# Shaping an antibody Fv against a bacterial DUF4240 domain-containing protein

The target, a bacterial DUF4240 domain-containing protein: MDEATFWYLLAQAIELTEEKLEQKQVAEFQDLELANLKKLLSKLGEDELVGFQEIVDYLMDQAYTWPLWGAGYLIRGGLSDDEFTYFRAGLIMRGKEVYEGALSEPDSLADVPEILPCEDFLYLACETYEERSGDGAIYERYRETINLEPAGEPFDEDDETHLRETYPRLWDLYSQE

The starting Fv, with its heavy chain (HC) and light chain (LC) each numbered sequentially: VH: EVQLVESGGGLVQPGGSLRLSCAASGFKLKRYNIHWVRQAPGKGLEWVASIYSINKRKSYADSVKGRFTISADTSKNTAYLQMNSLRAEDTAVYYCARQQDRYFQYWGQGTLVTVSS VL: DIQMTQSPSSLSASVGDRVTITCRASQSIYYFLAWYQQKPGKAPKLLIYSASRSASGVPSRFSGSRSGTDFTLTISSLQPEDFATYYCQQHRNGSFTFGQGTKVEIK

All structures and binding effects described here are computed, not measured.

## The HC and LC binding loops

The first mutant carries HC R31V in CDR-H1. Relative to the template, meaning the best design so far and for now the starting Fv, it is predicted to disfavor complex formation. A long, positively charged side chain gives way to a short, branched hydrocarbon. The target is rich in acidic residues, so the lost charge may matter, but neither design docks reliably enough for contacts to explain the result.

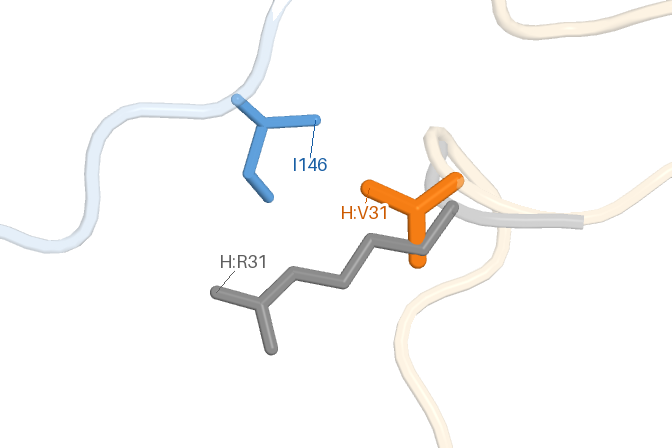
HC R31V near target Ile146, with the old binder laid onto the new pose, the old side chain in gray, the new one in orange and the target in blue. Dashes in these pictures mark polar contacts in a single prediction; the discussion ignores those that don't recur across predictions.

Computed scoring of HC R102Y with LC Y30T places the pair below the template. CDR-H3 trades a positive charge for an aromatic ring, while CDR-L1 trades a ring for a small polar group. The binding geometry is uncertain, and the two effects cannot be separated.

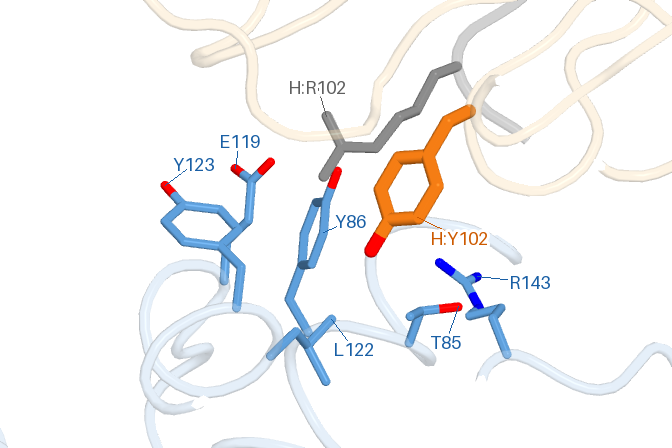
HC R102Y with target Tyr86, Glu119, Leu122 and Tyr123.

The HC I54L mutant, set against the template, is a weaker predicted binder. This CDR-H2 replacement preserves size and hydrophobicity and only moves the branch point of the side chain. Shape may therefore matter here, though there is no dependable pose to show how.

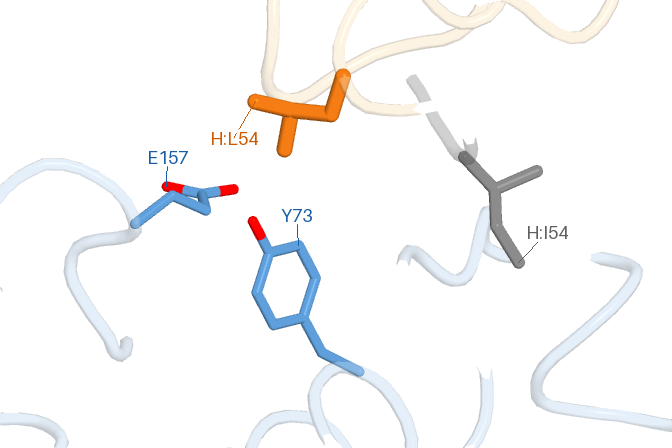
HC I54L with target Tyr73 and Glu157, the old binder superimposed on the new pose.

Relative to the template, LC F32W in CDR-L1 seems to disfavor the modelled complex. Tryptophan keeps the position aromatic while adding bulk and a hydrogen-bond donor. With the Fv's placement unresolved, the loss cannot be traced to a contact.

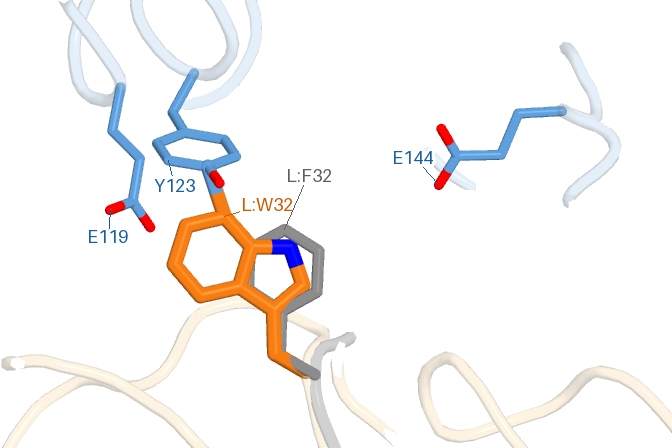
LC F32W with target Glu119, Tyr123 and Glu144.

HC R31K with LC S50I scores below the template in the prediction. Lysine retains the charge in CDR-H1 but lacks arginine's flat guanidinium group, and isoleucine puts a larger, nonpolar side chain in CDR-L2. Either could be responsible, and the structures are too uncertain to decide.

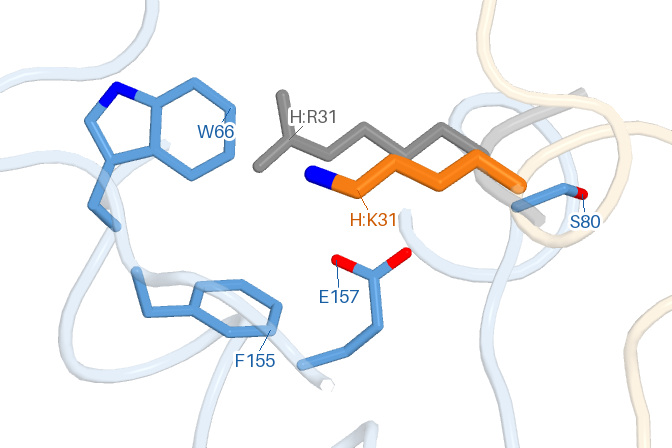
HC R31K with target Trp66, Ser80, Phe155 and Glu157.

The HC Y52W mutant is expected to bind more weakly than the template. It enlarges a CDR-H2 ring and removes its hydroxyl, again without a trustworthy pose to interpret. The starting Fv remains the template.

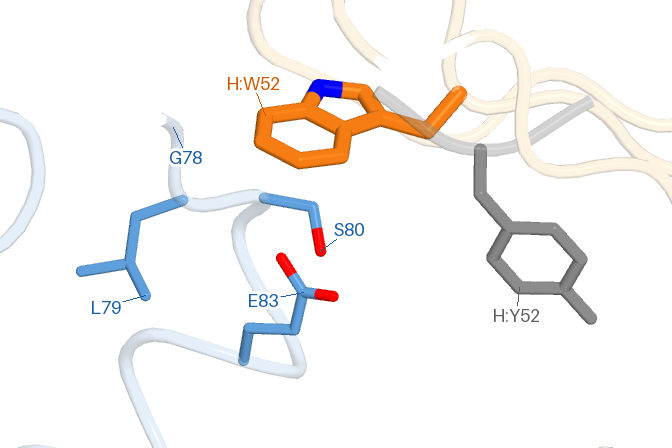
HC Y52W with target Gly78, Leu79, Ser80 and Glu83, the old binder overlaid on the new pose.

## CDR-L1 and accompanying loop positions

Together, HC K28H, HC Q100H and LC Y30I seem to leave predicted complex formation about unchanged. Histidines enter CDR-H1 and CDR-H3, and an aliphatic side chain replaces a ring in CDR-L1. No settled binding mode emerges, so the replacements could be individually neutral or could offset one another. None is carried forward.

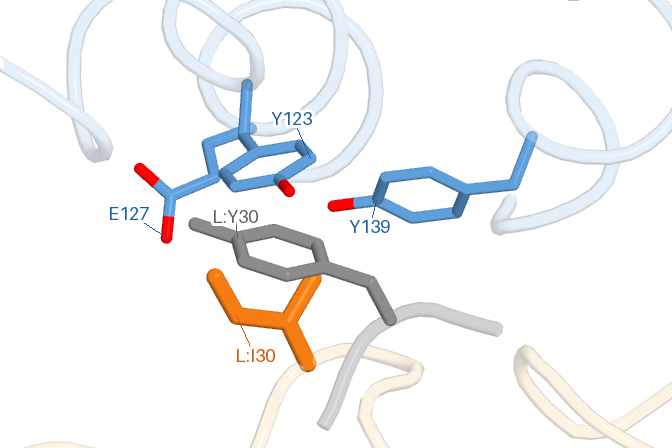
LC Y30I with target Tyr123, Glu127 and Tyr139.

Computed scoring of LC Y31F places it above the template. The Fv now adopts a well-defined pose, in which LC Phe31 rests against target Tyr123, Tyr139 and Tyr142. The only chemical change is the removal of a hydroxyl. A plausible inference is that this aromatic patch suits a plain ring, since burying a hydroxyl is costly unless it finds a hydrogen-bond partner. The old tyrosine's contacts are unknown, so that reading is tentative. This mutant becomes the template.

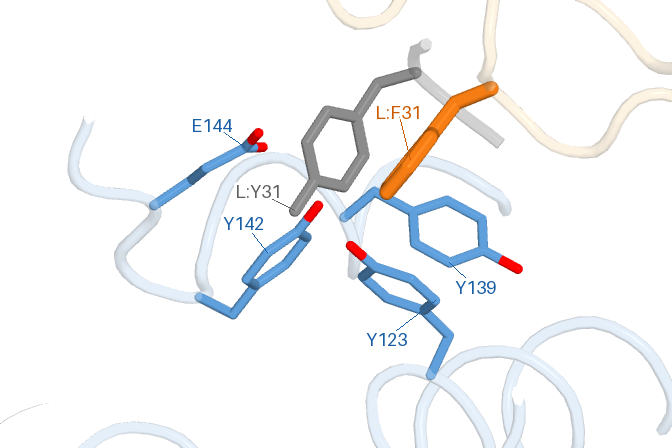
LC Y31F with target Tyr123, Tyr139, Tyr142 and Glu144.

The mutant combining HC Y103M, LC Y30F and LC S52G is predicted to be a far stronger binder than the template. LC Tyr30 lies against target Tyr123, Glu127 and Tyr139 and hydrogen-bonds to the Tyr123 backbone, whereas LC Phe30 keeps only the Glu127 packing in this model. LC Ser52 hydrogen-bonds to target Glu140, while the glycine merely grazes target Tyr139. Neither residue at HC position 103 makes a persistent contact at this stage.

These local changes do not explain so large a gain. Elsewhere, HC Ile54 gains packing on target Arg76, and HC Arg102 on target Tyr86. HC Lys28 loses a salt bridge to target Glu157, HC Gln100 a hydrogen bond to target Asp81, and LC Arg53 its packing on target Glu144. The interface may be settling differently as a whole, and no single replacement can take the credit. All three pass into the template.

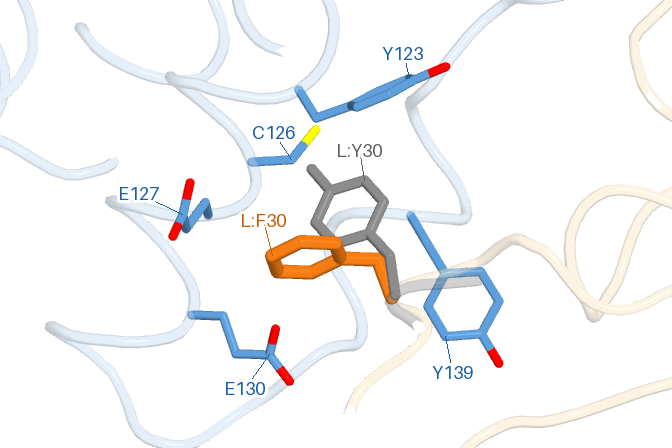
LC Y30F with target Tyr123, Cys126, Glu127, Glu130 and Tyr139.

## Charged positions in CDR-H1 and CDR-H3

Relative to the template, HC K30R, HC Y106D and LC S50G together are predicted to disfavor complex formation. HC Arg30 does what the lysine does, lying along target Glu157 and pairing with target Asp158. HC position 106 has no lasting target contact in either form, and LC Gly50 gives up the serine's glancing contact with target Tyr139 and Glu144. HC Lys28 regains its bridge to target Glu157, while HC Gln99 comes away from target Asp82. The contacts offer no clear cause, though adding an aspartate against so acidic a target may be unhelpful.

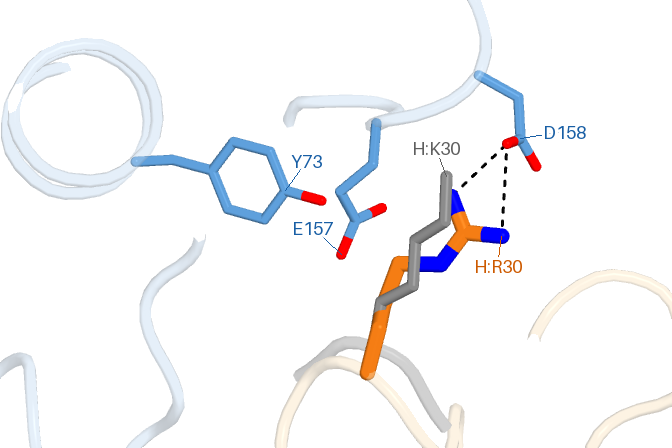
HC K30R with target Tyr73, Glu157 and Asp158.

HC D101R with LC F32W falls below the template in computed scoring. HC Asp101 sits close to the like charges of target Asp82 and Glu144. Arginine removes that repulsion, keeps the backbone hydrogen bond to Asp82, packs against Glu144 and bonds to the backbone of target Thr145. LC Trp32 keeps the phenylalanine's packing on target Tyr123, adds a hydrogen bond to it and reaches target Tyr142. Salt bridges also appear from HC Lys28 to target Glu157 and from LC Arg92 to target Glu127.

Added contacts evidently do not guarantee a better prediction. Because LC F32W also loses on its own in the starting Fv, the tryptophan is a reasonable suspect, although the arginine is not tested separately. Neither is kept.

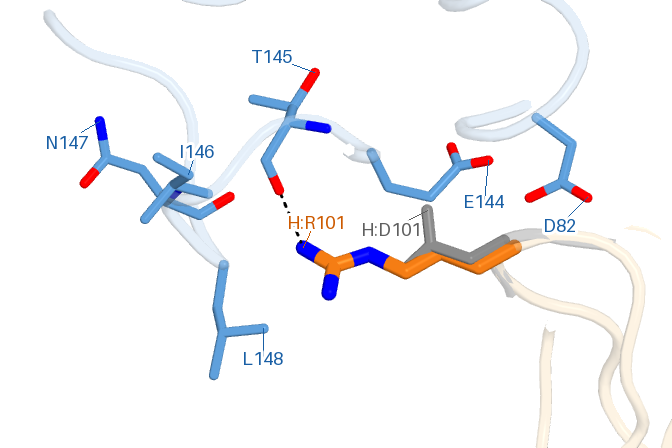
HC D101R with target Asp82, Glu144, Thr145 and Ile146.

The mutant with HC R31M and HC R102H, set against the template, is a weaker predicted binder. HC Arg31 lies against target Trp66 and Trp69, hydrogen-bonds to the backbone of target Phe155 and forms a salt bridge with target Glu157. Methionine packs among target Trp69, Tyr73 and Phe155 and preserves the main-chain bond to target Asp81, but loses the side chain's polar links.

HC Arg102 bridges to target Glu119 and Glu144, packs and hydrogen-bonds with target Tyr86 and Tyr123, and bonds through its backbone to target Asp82. Histidine retains only a hydrogen bond to Tyr86. Among other adjustments, new salt bridges from HC Lys30 to target Glu157 and from LC Arg53 to target Glu144 apparently fail to compensate. Arginine probably suits these sites because it can lie against rings while pairing with carboxylates.

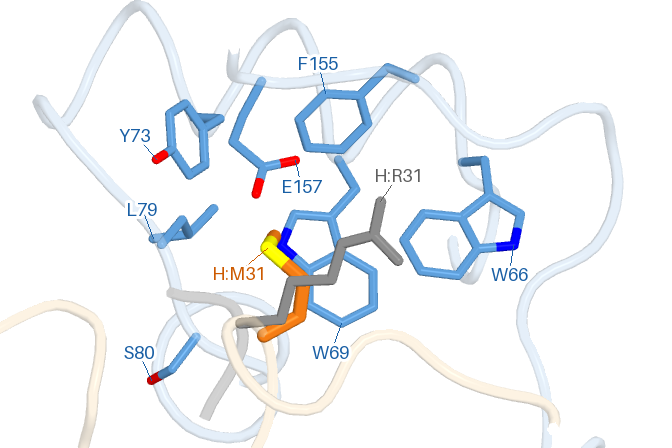
HC R31M with target Trp66, Trp69, Tyr73, Phe155 and Glu157.

## CDR-H2 and the target loop around Leu79

Relative to the template, HC S53A, I54L and N55H together seem to strongly disfavor the modelled complex. HC Ser53 hydrogen-bonds to the backbone of target Leu79 and nestles against target Leu79 and Ser80. Alanine, lacking the hydroxyl, holds no stable contact. HC Ile54 touches target Arg76, Leu79 and Glu83 and bonds to Glu83 through its backbone, whereas leucine lies against target Tyr73 and Gly78. HC His55 still bonds to the backbone of target Gly77 and packs on Gly77 and Gly78, but the asparagine's main-chain pairing with Gly77 is gone.

HC Tyr52 picks up contacts with target Leu79 and Ser80, while HC Arg102 loses packing on target Tyr123 and LC Arg53 on target Arg143. The original Ser-Ile-Asn stretch probably fits the target loop closely. That agrees with the earlier loss for HC I54L alone, although this larger drop belongs to the three replacements jointly.

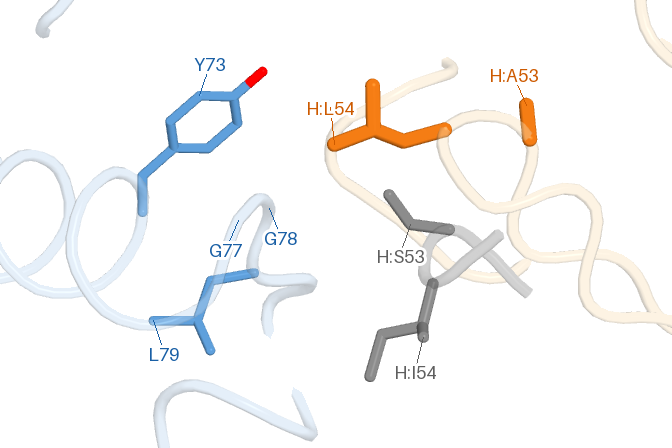
HC I54L and HC S53A with target Tyr73, Gly77, Gly78 and Leu79, the old binder laid onto the new pose.

## The HC loops around target Asp81 and Asp82

Computed scoring of HC D101A with HC Y106V places the pair above the template. HC Ala101 keeps the backbone hydrogen bond to target Asp82, sheds the carboxylate that sits near target Asp82 and Glu144, and packs against target Glu144 and Ile146. HC Val106, like the tyrosine before it, has no consistent target contact, and LC Arg53 loses its packing on target Arg143.

Relief of charge repulsion is the likeliest explanation, though an indirect contribution from the valine cannot be excluded. Arginine at HC position 101 also removes the repulsion, but it is much bulkier and comes paired with LC F32W, either of which could mask a benefit. Both HC D101A and HC Y106V join the template.

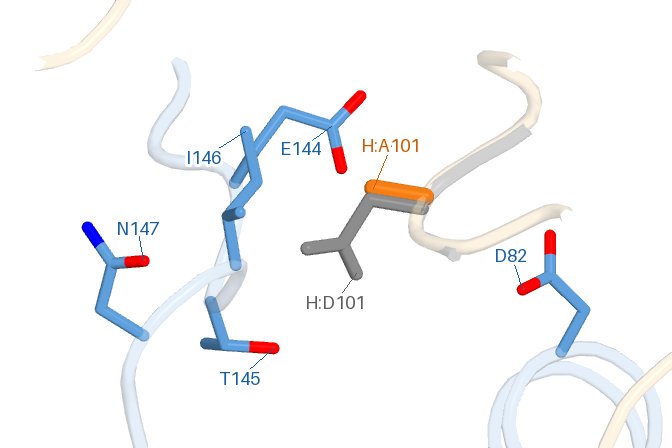
HC D101A with target Asp82, Glu144, Thr145 and Ile146.

The mutant with HC R31L and HC Q99K is expected to be a far weaker binder than the template. HC Leu31 packs among target Trp66, Trp69, Tyr73 and Phe155 and keeps the main-chain bond to target Asp81, but forfeits arginine's links to target Glu157 and the Phe155 backbone. HC Lys99 turns the glutamine's packing on target Asp82 into a salt bridge.

Elsewhere, HC Arg102 loses its bridge to target Glu119, and LC Phe30 exchanges target Tyr123 for Glu130. HC Gln100 and LC Ala51 gain packing on target Asp81 and Tyr139, respectively. The lost arginine interactions may outweigh these gains, or lysine may fit poorly despite its charge partner.

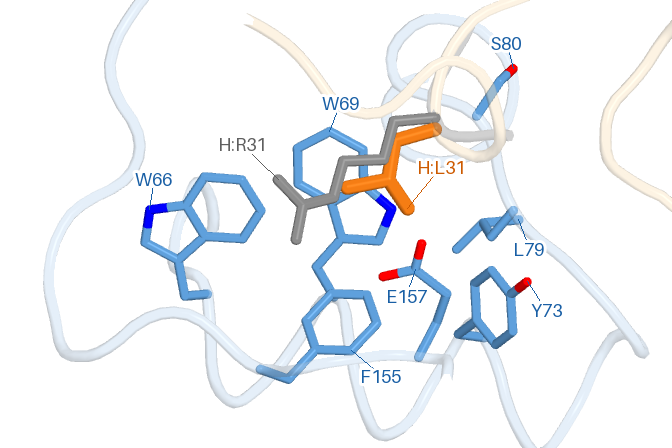
HC R31L with target Trp66, Trp69, Tyr73, Phe155 and Glu157.

Relative to the template, HC R31L, Y52E and Q100H together seem to leave predicted complex formation about the same. Leucine again packs on the target's aromatic residues without arginine's polar links. HC Tyr52 only brushes target Glu83, whereas glutamate packs and hydrogen-bonds with target Ser80, at the price of a like charge near Glu83. HC His100 exchanges the glutamine's bond to the target Ile146 backbone for one to target Asp81, and leans on target Tyr64 and Leu148.

The pose also shifts. HC Lys30 gains a bridge to target Glu157 and HC Tyr32 meets target Trp69, while HC Asn33 loses its bond to target Ser80 and HC Ser53 lets go of target Leu79. The loss of HC Arg31 can apparently be offset in a rearranged interface, but with no net gain the template stays.

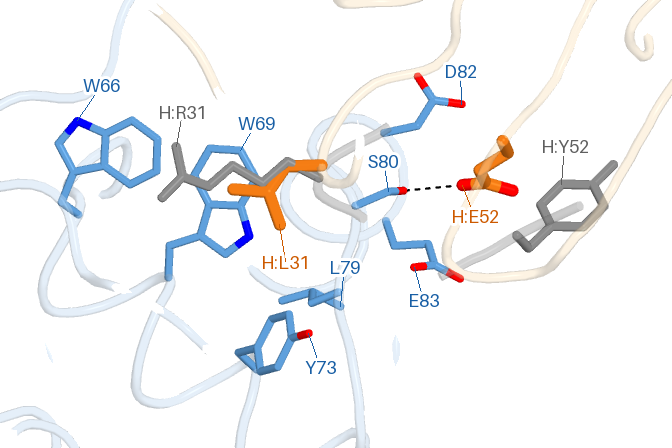
HC R31L and HC Y52E with target Trp66, Trp69, Tyr73, Ser80 and Glu83.

## The interface as a whole

The best design carries HC D101A, Y103M and Y106V with LC Y30F, Y31F and S52G. It is predicted to bind far better than the starting Fv, through a confidently modelled interface.

Its sequence: VH: EVQLVESGGGLVQPGGSLRLSCAASGFKLKRYNIHWVRQAPGKGLEWVASIYSINKRKSYADSVKGRFTISADTSKNTAYLQMNSLRAEDTAVYYCARQQARMFQVWGQGTLVTVSS VL: DIQMTQSPSSLSASVGDRVTITCRASQSIFFFLAWYQQKPGKAPKLLIYSAGRSASGVPSRFSGSRSGTDFTLTISSLQPEDFATYYCQQHRNGSFTFGQGTKVEIK

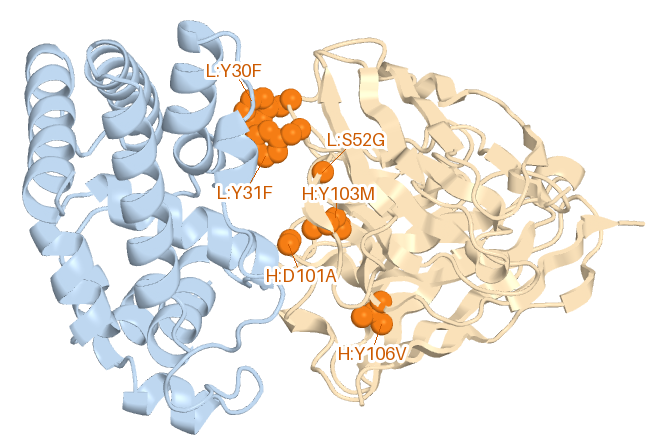
The whole final complex, with the target in pale blue, the binder in pale orange and the side chains that differ from the start as orange spheres.

The predictions favor positive side chains at particular acidic sites. HC Lys28, Lys30 and Arg31 pair with target Asp156, Asp158 and Glu157, respectively, HC Arg102 with target Glu119 and Glu144, and framework LC Arg66 with target Glu130. Arginine looks especially apt at HC positions 31 and 102, where the target presents rings beside its acids. A small, uncharged residue appears to suit HC position 101, near target Asp82 and Glu144, with HC Met103 and framework LC Tyr49 joining it against target Ile146.

They also favor keeping HC Ser53, Ile54 and Asn55 along the target stretch from Arg76 to Glu83, and phenylalanines at LC positions 30 to 32 against the patch formed by target Tyr123, Tyr139 and Tyr142. Among the retained replacements, only LC Y31F shows its benefit in isolation.

The predictions argue against an acid at HC position 101, tryptophan at LC position 32 or HC position 52, reshaping the CDR-H2 tip, and giving up the contacting arginines without compensation elsewhere.